# A minibinder against a ProQ/FinO domain protein

The target was a ProQ/FinO domain-containing protein from Enterobacterales, a member of a family known for binding RNA. Its site was largely helical, with many lysines and arginines around a patch of nonpolar side chains.

Target sequence: MTIQTLTLKRKNPPATNTPKRIQVKTLQETPQQPKKKNKADVHAKKKQHRIDRIAQHWTLFSEPEAKPLMIGIKEALIEDAKDRELDIPESHIKQGLRSYISRKAYLKALTLGGNRFDMNGQPSGEVTPEQQSIAEQKLIEWLKK

Starting minibinder, 77 residues: GSEEEVREDVRDLLEEYREYLREAEDVDDIYERREYPVEEVRFFGVEEGDLEEEKIAMKLFEELFEEMKEEIIKENQ

Predicted complex (target, then binder):
Amino acid sequence: MTIQTLTLKRKNPPATNTPKRIQVKTLQETPQQPKKKNKADVHAKKKQHRIDRIAQHWTLFSEPEAKPLMIGIKEALIEDAKDRELDIPESHIKQGLRSYISRKAYLKALTLGGNRFDMNGQPSGEVTPEQQSIAEQKLIEWLKK
Amino acid sequence: GSEEEVREDVRDLLEEYREYLREAEDVDDIYERREYPVEEVRFFGVEEGDLEEEKIAMKLFEELFEEMKEEIIKENQ
Repeated sequence: MTIQTLTLKRKNPPATNTPKRIQVKTLQETPQQPKKKNKADVHAKKKQHRIDRIAQHWTLFSEPEAKPLMIGIKEALIEDAKDRELDIPESHIKQGLRSYISRKAYLKALTLGGNRFDMNGQPSGEVTPEQQSIAEQKLIEWLKK
Repeated sequence: GSEEEVREDVRDLLEEYREYLREAEDVDDIYERREYPVEEVRFFGVEEGDLEEEKIAMKLFEELFEEMKEEIIKENQ
């Protein structure tokens, strides 16, 4: 008992876990373990996490198709969170909305035009022709990258 | 949108990325990671159809990003 415990106390490791710093160095074996670090994948997961946090309270954000949001949606969500005493800070609402809006799927939804939607998924306002045109420009610019 | 509102929004955006930028291995990696918040800046003004807001936001982003980069560099000294 004490044998492994002492090792652990010295900190480390099995290991195994989490202190990846320690584990990686100790091995020295090195050939390359192919750790695929795709920064784009990491970034996409962080954006999705921000969206998921607001989707826990407003299911519109969990729907598979992106929908144009009503003008004023941020203020509506903040007021609803206050009125229902939801356990979500205002900063997470801002972050989630920005992440939701900054997706290719959202630009595509704007270019199609039509309704905007409130926090309950009901029609509230419309995408104007000017807003459609700007979204189309930004989508074209995105595809050129 | 006033310029001060845009500045506050850009600052909030950069704060979302502060920890991601801290994870960078070196200064070159900080600049490589910059592309992700920059991509979000390109969406400023999209809801209102305001192309000028994106330009203002990008200028402010460049200023605020350099400030945050310097903060991060000092933390590692």

All structures and binding outcomes were computed, and none was measured.

The binder's first two helices lay against target Lys39, His43 and Arg50. The end of helix 2 and the following loop reached target Ile101, Tyr106 and Leu107, while helix 3 met target Ile134 and Lys138. Each mutant was made from, and compared with, the best design up to that point, called the working design.

## Helix 1 and the nonpolar patch

In silico, the affinity of the L13Q/E47P mutant declined steeply relative to the starting design. Binder Leu13, in helix 1, had rested against target Arg98. Binder Glu47, in the loop, had touched target Ile101, hydrogen-bonded to Tyr106 and paired with Arg116, while its backbone bonded to Arg116 and Gln131. Proline lacks both the carboxylate and a backbone NH, and may have broken this network. However, the mutant could not be placed reliably on the target, and neither edit could be blamed separately.

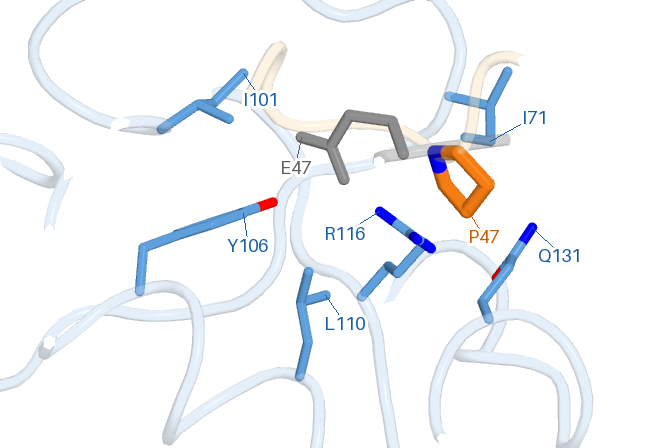
E47P, overlaid on the earlier pose near target Ile101, Tyr106, Arg116 and Gln131, with the old side chain gray, the new one orange and target residues blue. Each close-up shows one of several predicted models, with close polar atoms joined by dashes; some don't hold up in repeat predictions, and the text doesn't count them.

F43M/L60I was predicted to make the binder bind better, and both edits entered the working design. Binder Phe43, at the end of helix 2, had contacted target Ser102, Leu107 and Trp142; methionine kept the first two. Binder position 60, in helix 3, made no lasting contact with either side chain. Flexible methionine may have fitted the patch more easily than a rigid ring, but the gain belonged to the pair.

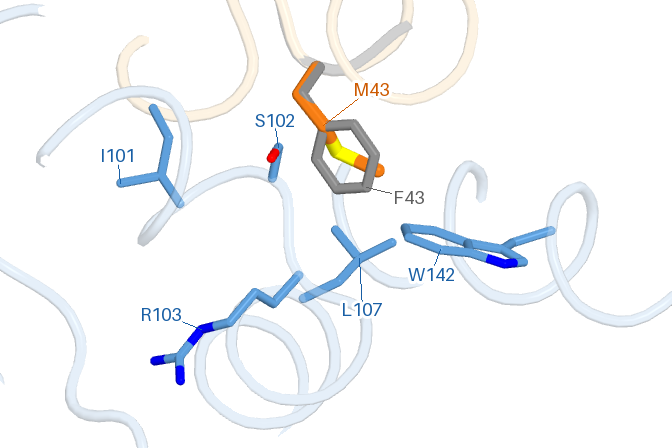
F43M beside target Ser102, Leu107 and Trp142.

## The target helix bearing Lys39 and Val42

Per the model, Y20R/Y36N probably lowered affinity a great deal. Binder Tyr20 had lain against target Val42 and Lys46 and bonded to the Lys39 backbone, while binder Tyr36 had covered target Lys39, Ala40 and His43. No dependable pose emerged for the mutant. Removing both rings and bringing arginine near lysines were plausible causes.

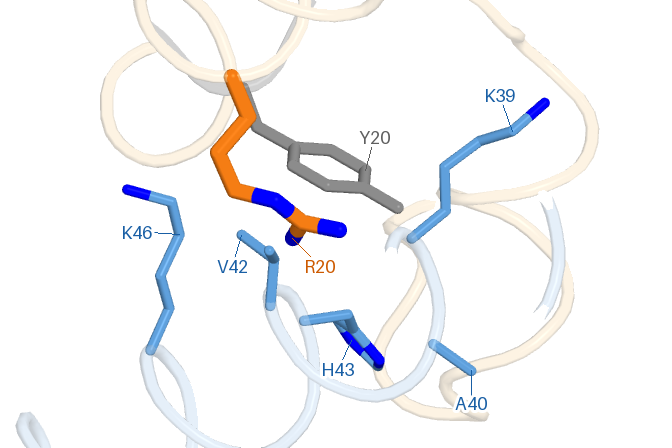
Y20R, overlaid on the earlier pose near target Lys39, Val42 and Lys46.

For R33Y, in helix 2, the computed verdict was inconsequential, and the edit was not kept. Binder Arg33 had only grazed target Lys39, whereas tyrosine packed against it. Binder Phe44 also reached target Arg98, but binder Tyr20 lost its hydrogen bond, so gains and losses may have balanced.

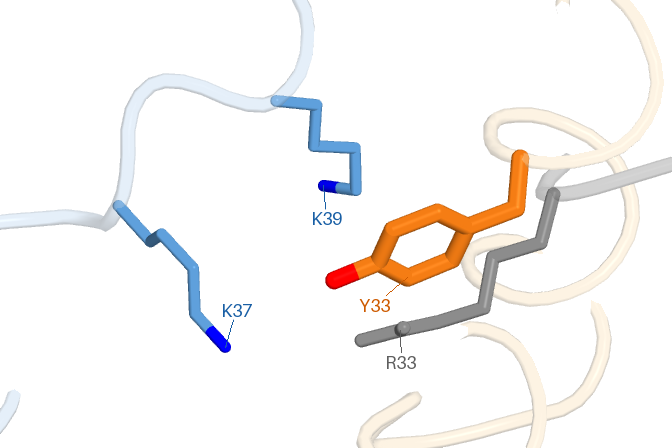
R33Y beside target Lys37 and Lys39.

With E23I, predicted affinity was neither raised nor lowered. Binder Glu23, in helix 1, had brushed target Val42, and isoleucine found no steady partner. Binder Tyr20 lost its hydrogen bond and its contact with target Lys46 at no evident cost. The working design kept glutamate.

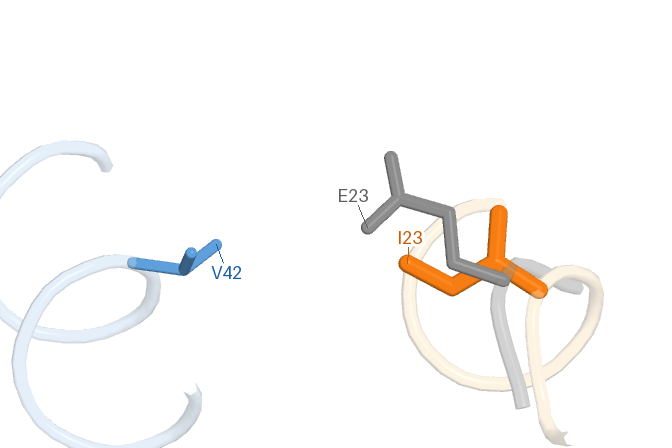
E23I near target Val42.

## The binder's loop and the helices before it

V46Y/G49Q, applied to the loop, yielded a much looser binder in the model. Binder Val46 had leaned on target Lys138; tyrosine instead met Leu110 and Ile134 and bonded to the backbone of Gln131 and Ala135. Binder Gln49 pressed against target Glu130, Gln131 and Ile134, which glycine had scarcely reached, and hydrogen-bonded to Glu130. These contacts came with a shifted pose, suggesting that the added bulk displaced the binder.

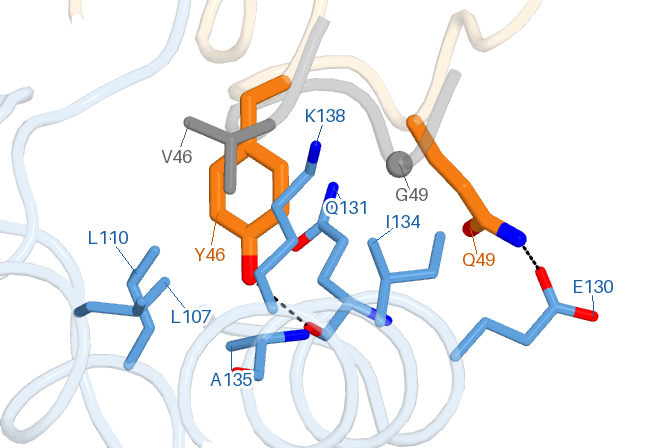
V46Y/G49Q among target Leu110, Glu130, Gln131, Ile134 and Lys138.

In silico, the affinity of the I30L mutant was on par with the working design, which stayed unchanged. Neither isomer at this helix 2 position held a contact with the target.

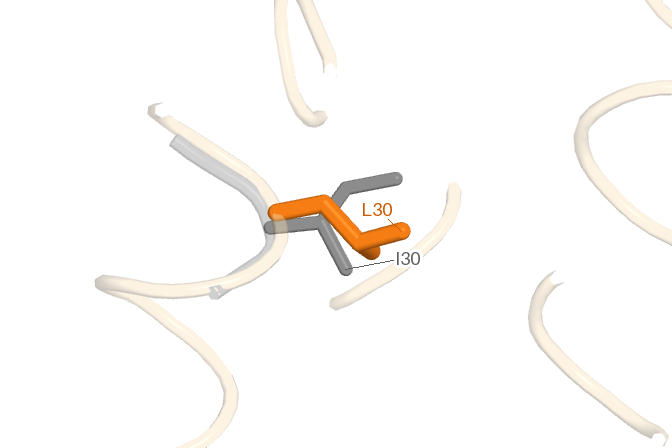
I30L, with no target residue near enough to draw.

E16D was expected to make the binder bind no differently, and was set aside. Binder Glu16, in helix 1, had touched target Gln95 and formed a salt bridge with Arg50. The shorter aspartate hydrogen-bonded to both and paired with target Arg98, while binder Glu40 lost its bridge to Arg50. This basic region apparently offered an acid alternative partners.

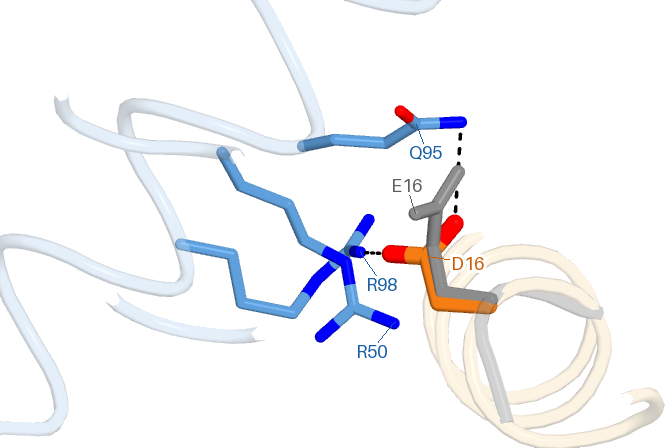
E16D near target Arg50, Gln95 and Arg98, with the old binder overlaid on the new pose.

Per the model, E47R probably lowered affinity. Binder Arg47 kept a backbone hydrogen bond to target Arg116 but lost glutamate's contacts with Ile101, Tyr106 and Gln131. The salt bridge gave way to neighboring positive charges, a likely source of the penalty.

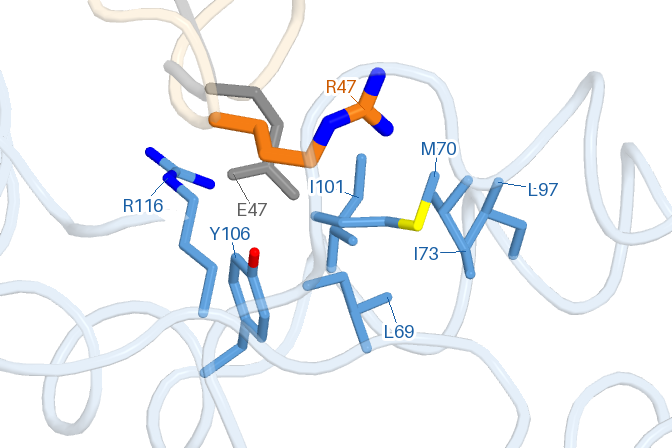
E47R near target Ile101, Tyr106 and Arg116.

The computed verdict on E40R/G49A was strongly detrimental. Binder Glu40, in helix 2, had bridged target Arg50 and Arg98, and arginine instead set a like charge beside Arg50. Binder Ala49 packed against target Glu130, Gln131 and Ile134. The pose moved, and target Arg98 exchanged binder Leu13 for Asp9 and Phe44. Repulsion, crowding at the loop, or both could have been responsible.

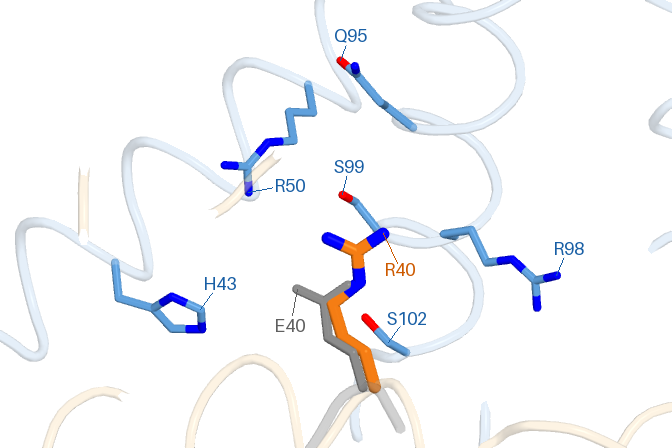
E40R among target Arg50, Arg98 and Ser102.

## Helix 2 and its lysine partners

With R33Y/R42E, modelled affinity neither rose nor fell appreciably, and neither edit was retained. Binder Tyr33 again lay against target Lys39. Binder Glu42 replaced a like-charge approach to target Lys145 with a salt bridge and preserved the backbone hydrogen bond to Lys138. The contacts did not explain why better charge matching brought no gain.

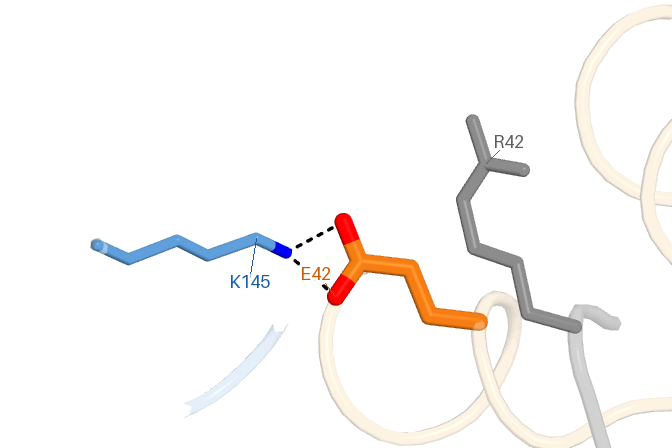
R42E beside target Lys145.

R42Q yielded a binder predicted to be looser. Binder Gln42 kept the backbone bond to target Lys138 and hydrogen-bonded to Lys145. Since an apparent repulsion had also been removed, the contacts left this loss unexplained.

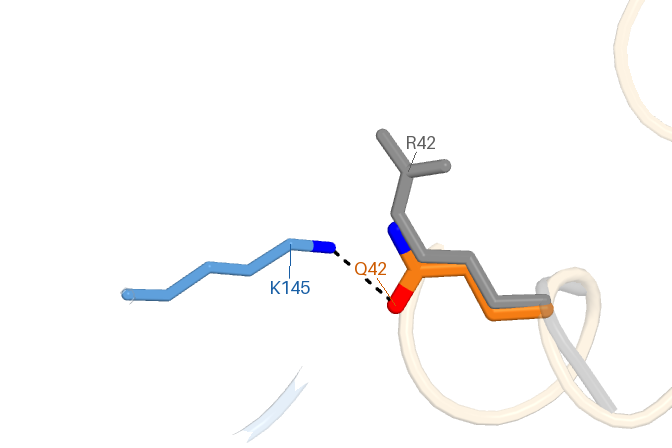
R42Q beside target Lys145.

In silico, the affinity of the M43F/V46M mutant fell far below that of the working design. Restored binder Phe43 regained target Trp142 and added Ile101, while binder Met46 reached target Leu110 as well as Lys138. As with tyrosine at position 46, the pose shifted. Crowding was a reasonable inference, although the two edits were not separated.

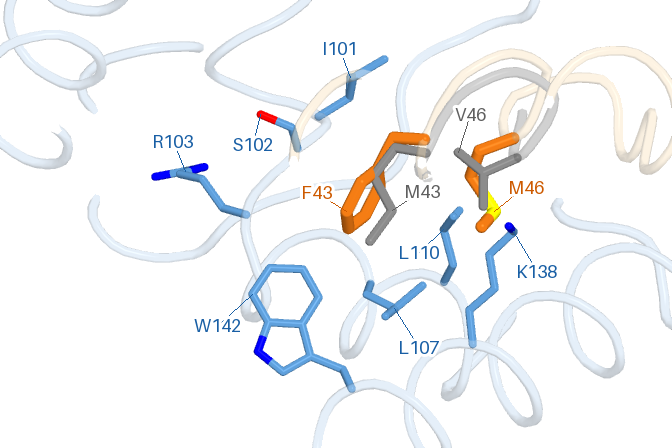
M43F/V46M among target Ile101, Leu107, Leu110, Lys138 and Trp142.

## Around target His43

E16P/Y17W, in helix 1, was predicted to make the binder bind worse. Binder Pro16 still touched target Arg50 and Gln95 but could not form glutamate's salt bridge. Binder Trp17 stayed against target His43 without tyrosine's hydrogen bond. Either polar loss might have mattered, as might proline's tendency to disrupt helices.

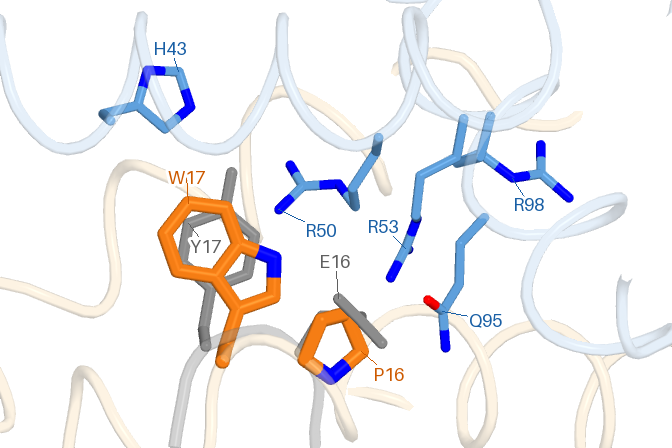
E16P/Y17W near target His43, Arg50 and Gln95.

Per the model, R33E probably boosted affinity, and it joined the working design. Where arginine had hardly reached target Lys39, binder Glu33 packed against it, formed a salt bridge with it and hydrogen-bonded to target His43. Binder Tyr17 and Tyr20 lost their hydrogen bonds, though Tyr20 gained contact with His43. Tyrosine at position 33 had supplied packing without benefit, so the charge and polar bonding probably made the difference.

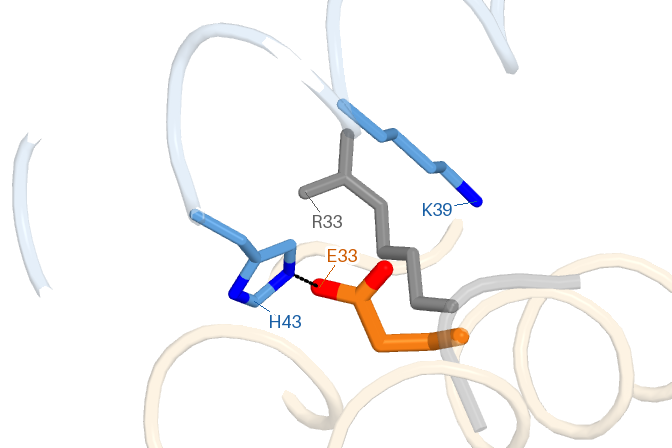
R33E beside target Lys39 and His43.

## The junction of helix 2 and the loop

For R42E, now made alongside binder Glu33, the computed verdict was severely detrimental. Binder Glu42 again paired with target Lys145, but this time its backbone bond to Lys138 disappeared and the pose shifted. Binder Glu16, Glu33 and Glu47 lost interactions with target Arg98, His43 and Ile101, respectively. The same edit had been tolerated alongside Tyr33, so its effect seemed to depend on the rest of the binder.

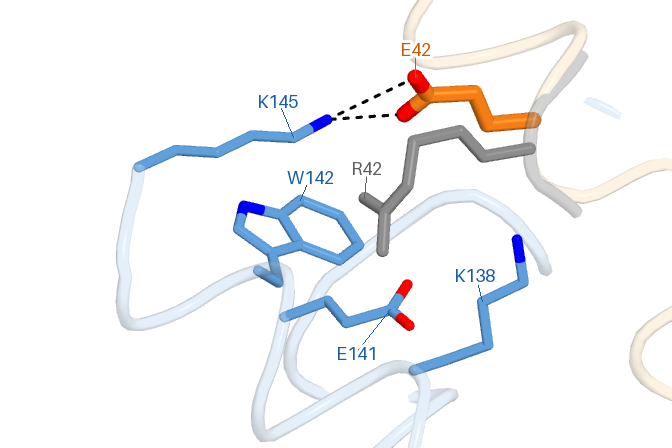
R42E near target Lys138, Glu141, Trp142 and Lys145.

With E47L, expected affinity stayed about level, and glutamate remained in the working design. Binder Leu47 gave up target Ile101, Tyr106, Gln131 and the Arg116 salt bridge, but kept the backbone bond to Arg116 and found Leu69. Binder Asp9 and Glu40 gained bridges to target Lys94 and Arg98, respectively. These gains may have compensated, making the negative charge at position 47 dispensable.

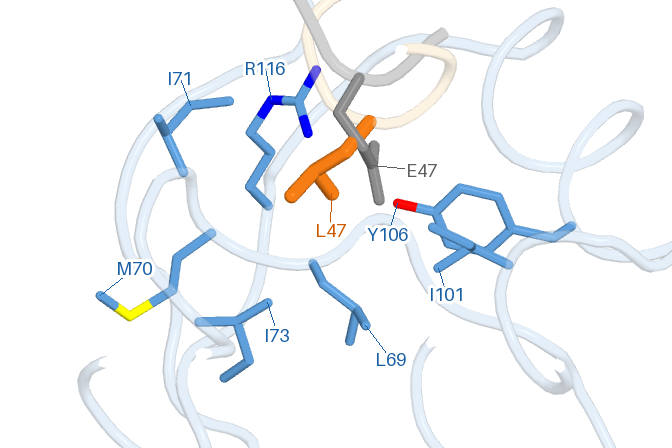
E47L among target Leu69, Ile101, Tyr106 and Arg116.

M43I yielded a far looser binder in the model. Binder Ile43 kept target Ser102 but traded Leu107 for Ile101, and binder Glu16 lost its packing against target Arg50. Isoleucine branches close to the backbone and perhaps lacked the reach of methionine and phenylalanine, both of which had touched Leu107.

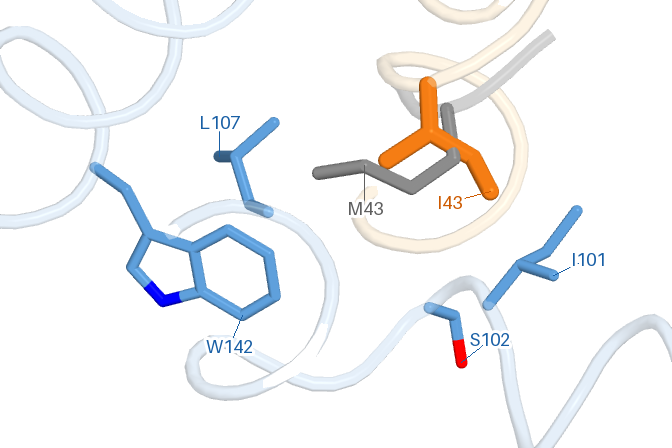
M43I among target Ile101, Ser102, Leu107 and Trp142.

## The whole interface

The best design carried R33E/F43M/L60I. It was predicted to bind far better than the starting design, and its interface was modelled with confidence.

Final sequence: GSEEEVREDVRDLLEEYREYLREAEDVDDIYEEREYPVEEVRMFGVEEGDLEEEKIAMKIFEELFEEMKEEIIKENQ

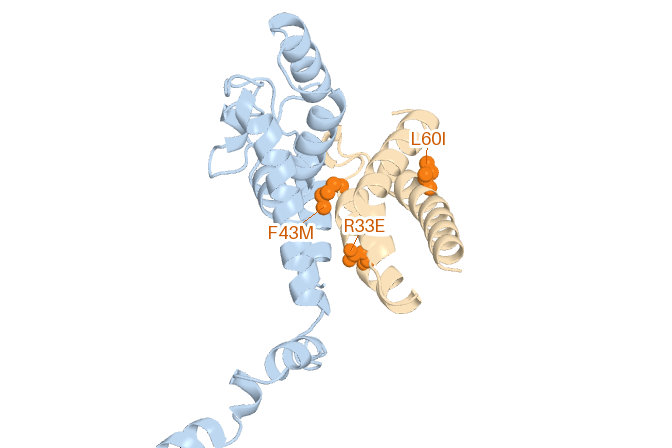
The final complex, with the target pale blue, the binder pale orange and the side chains changed by R33E/F43M/L60I as orange spheres.

The predictions favored a binder that faced this basic site with acids, most clearly Glu33, which joined binder Asp29 and Glu32 around target Lys39. Either acid served at binder position 16. At position 43 they favored a long, flexible nonpolar side chain reaching target Leu107, and at position 47 either glutamate or leucine, with the backbone bonded to target Arg116. On the weaker evidence of paired edits, they also favored keeping binder Tyr20 and Tyr36 against the target helix, Glu40 near the target arginines, and compact Val46 and Gly49 in the loop.

The predictions disfavored arginine at binder position 47 and isoleucine at 43, along with mutants that put proline at the interface or enlarged the loop at 46 or 49. They also favored leaving binder Arg42 in place despite its positive neighbor: a new salt bridge or extra packing did not pay when the binder's pose shifted with it.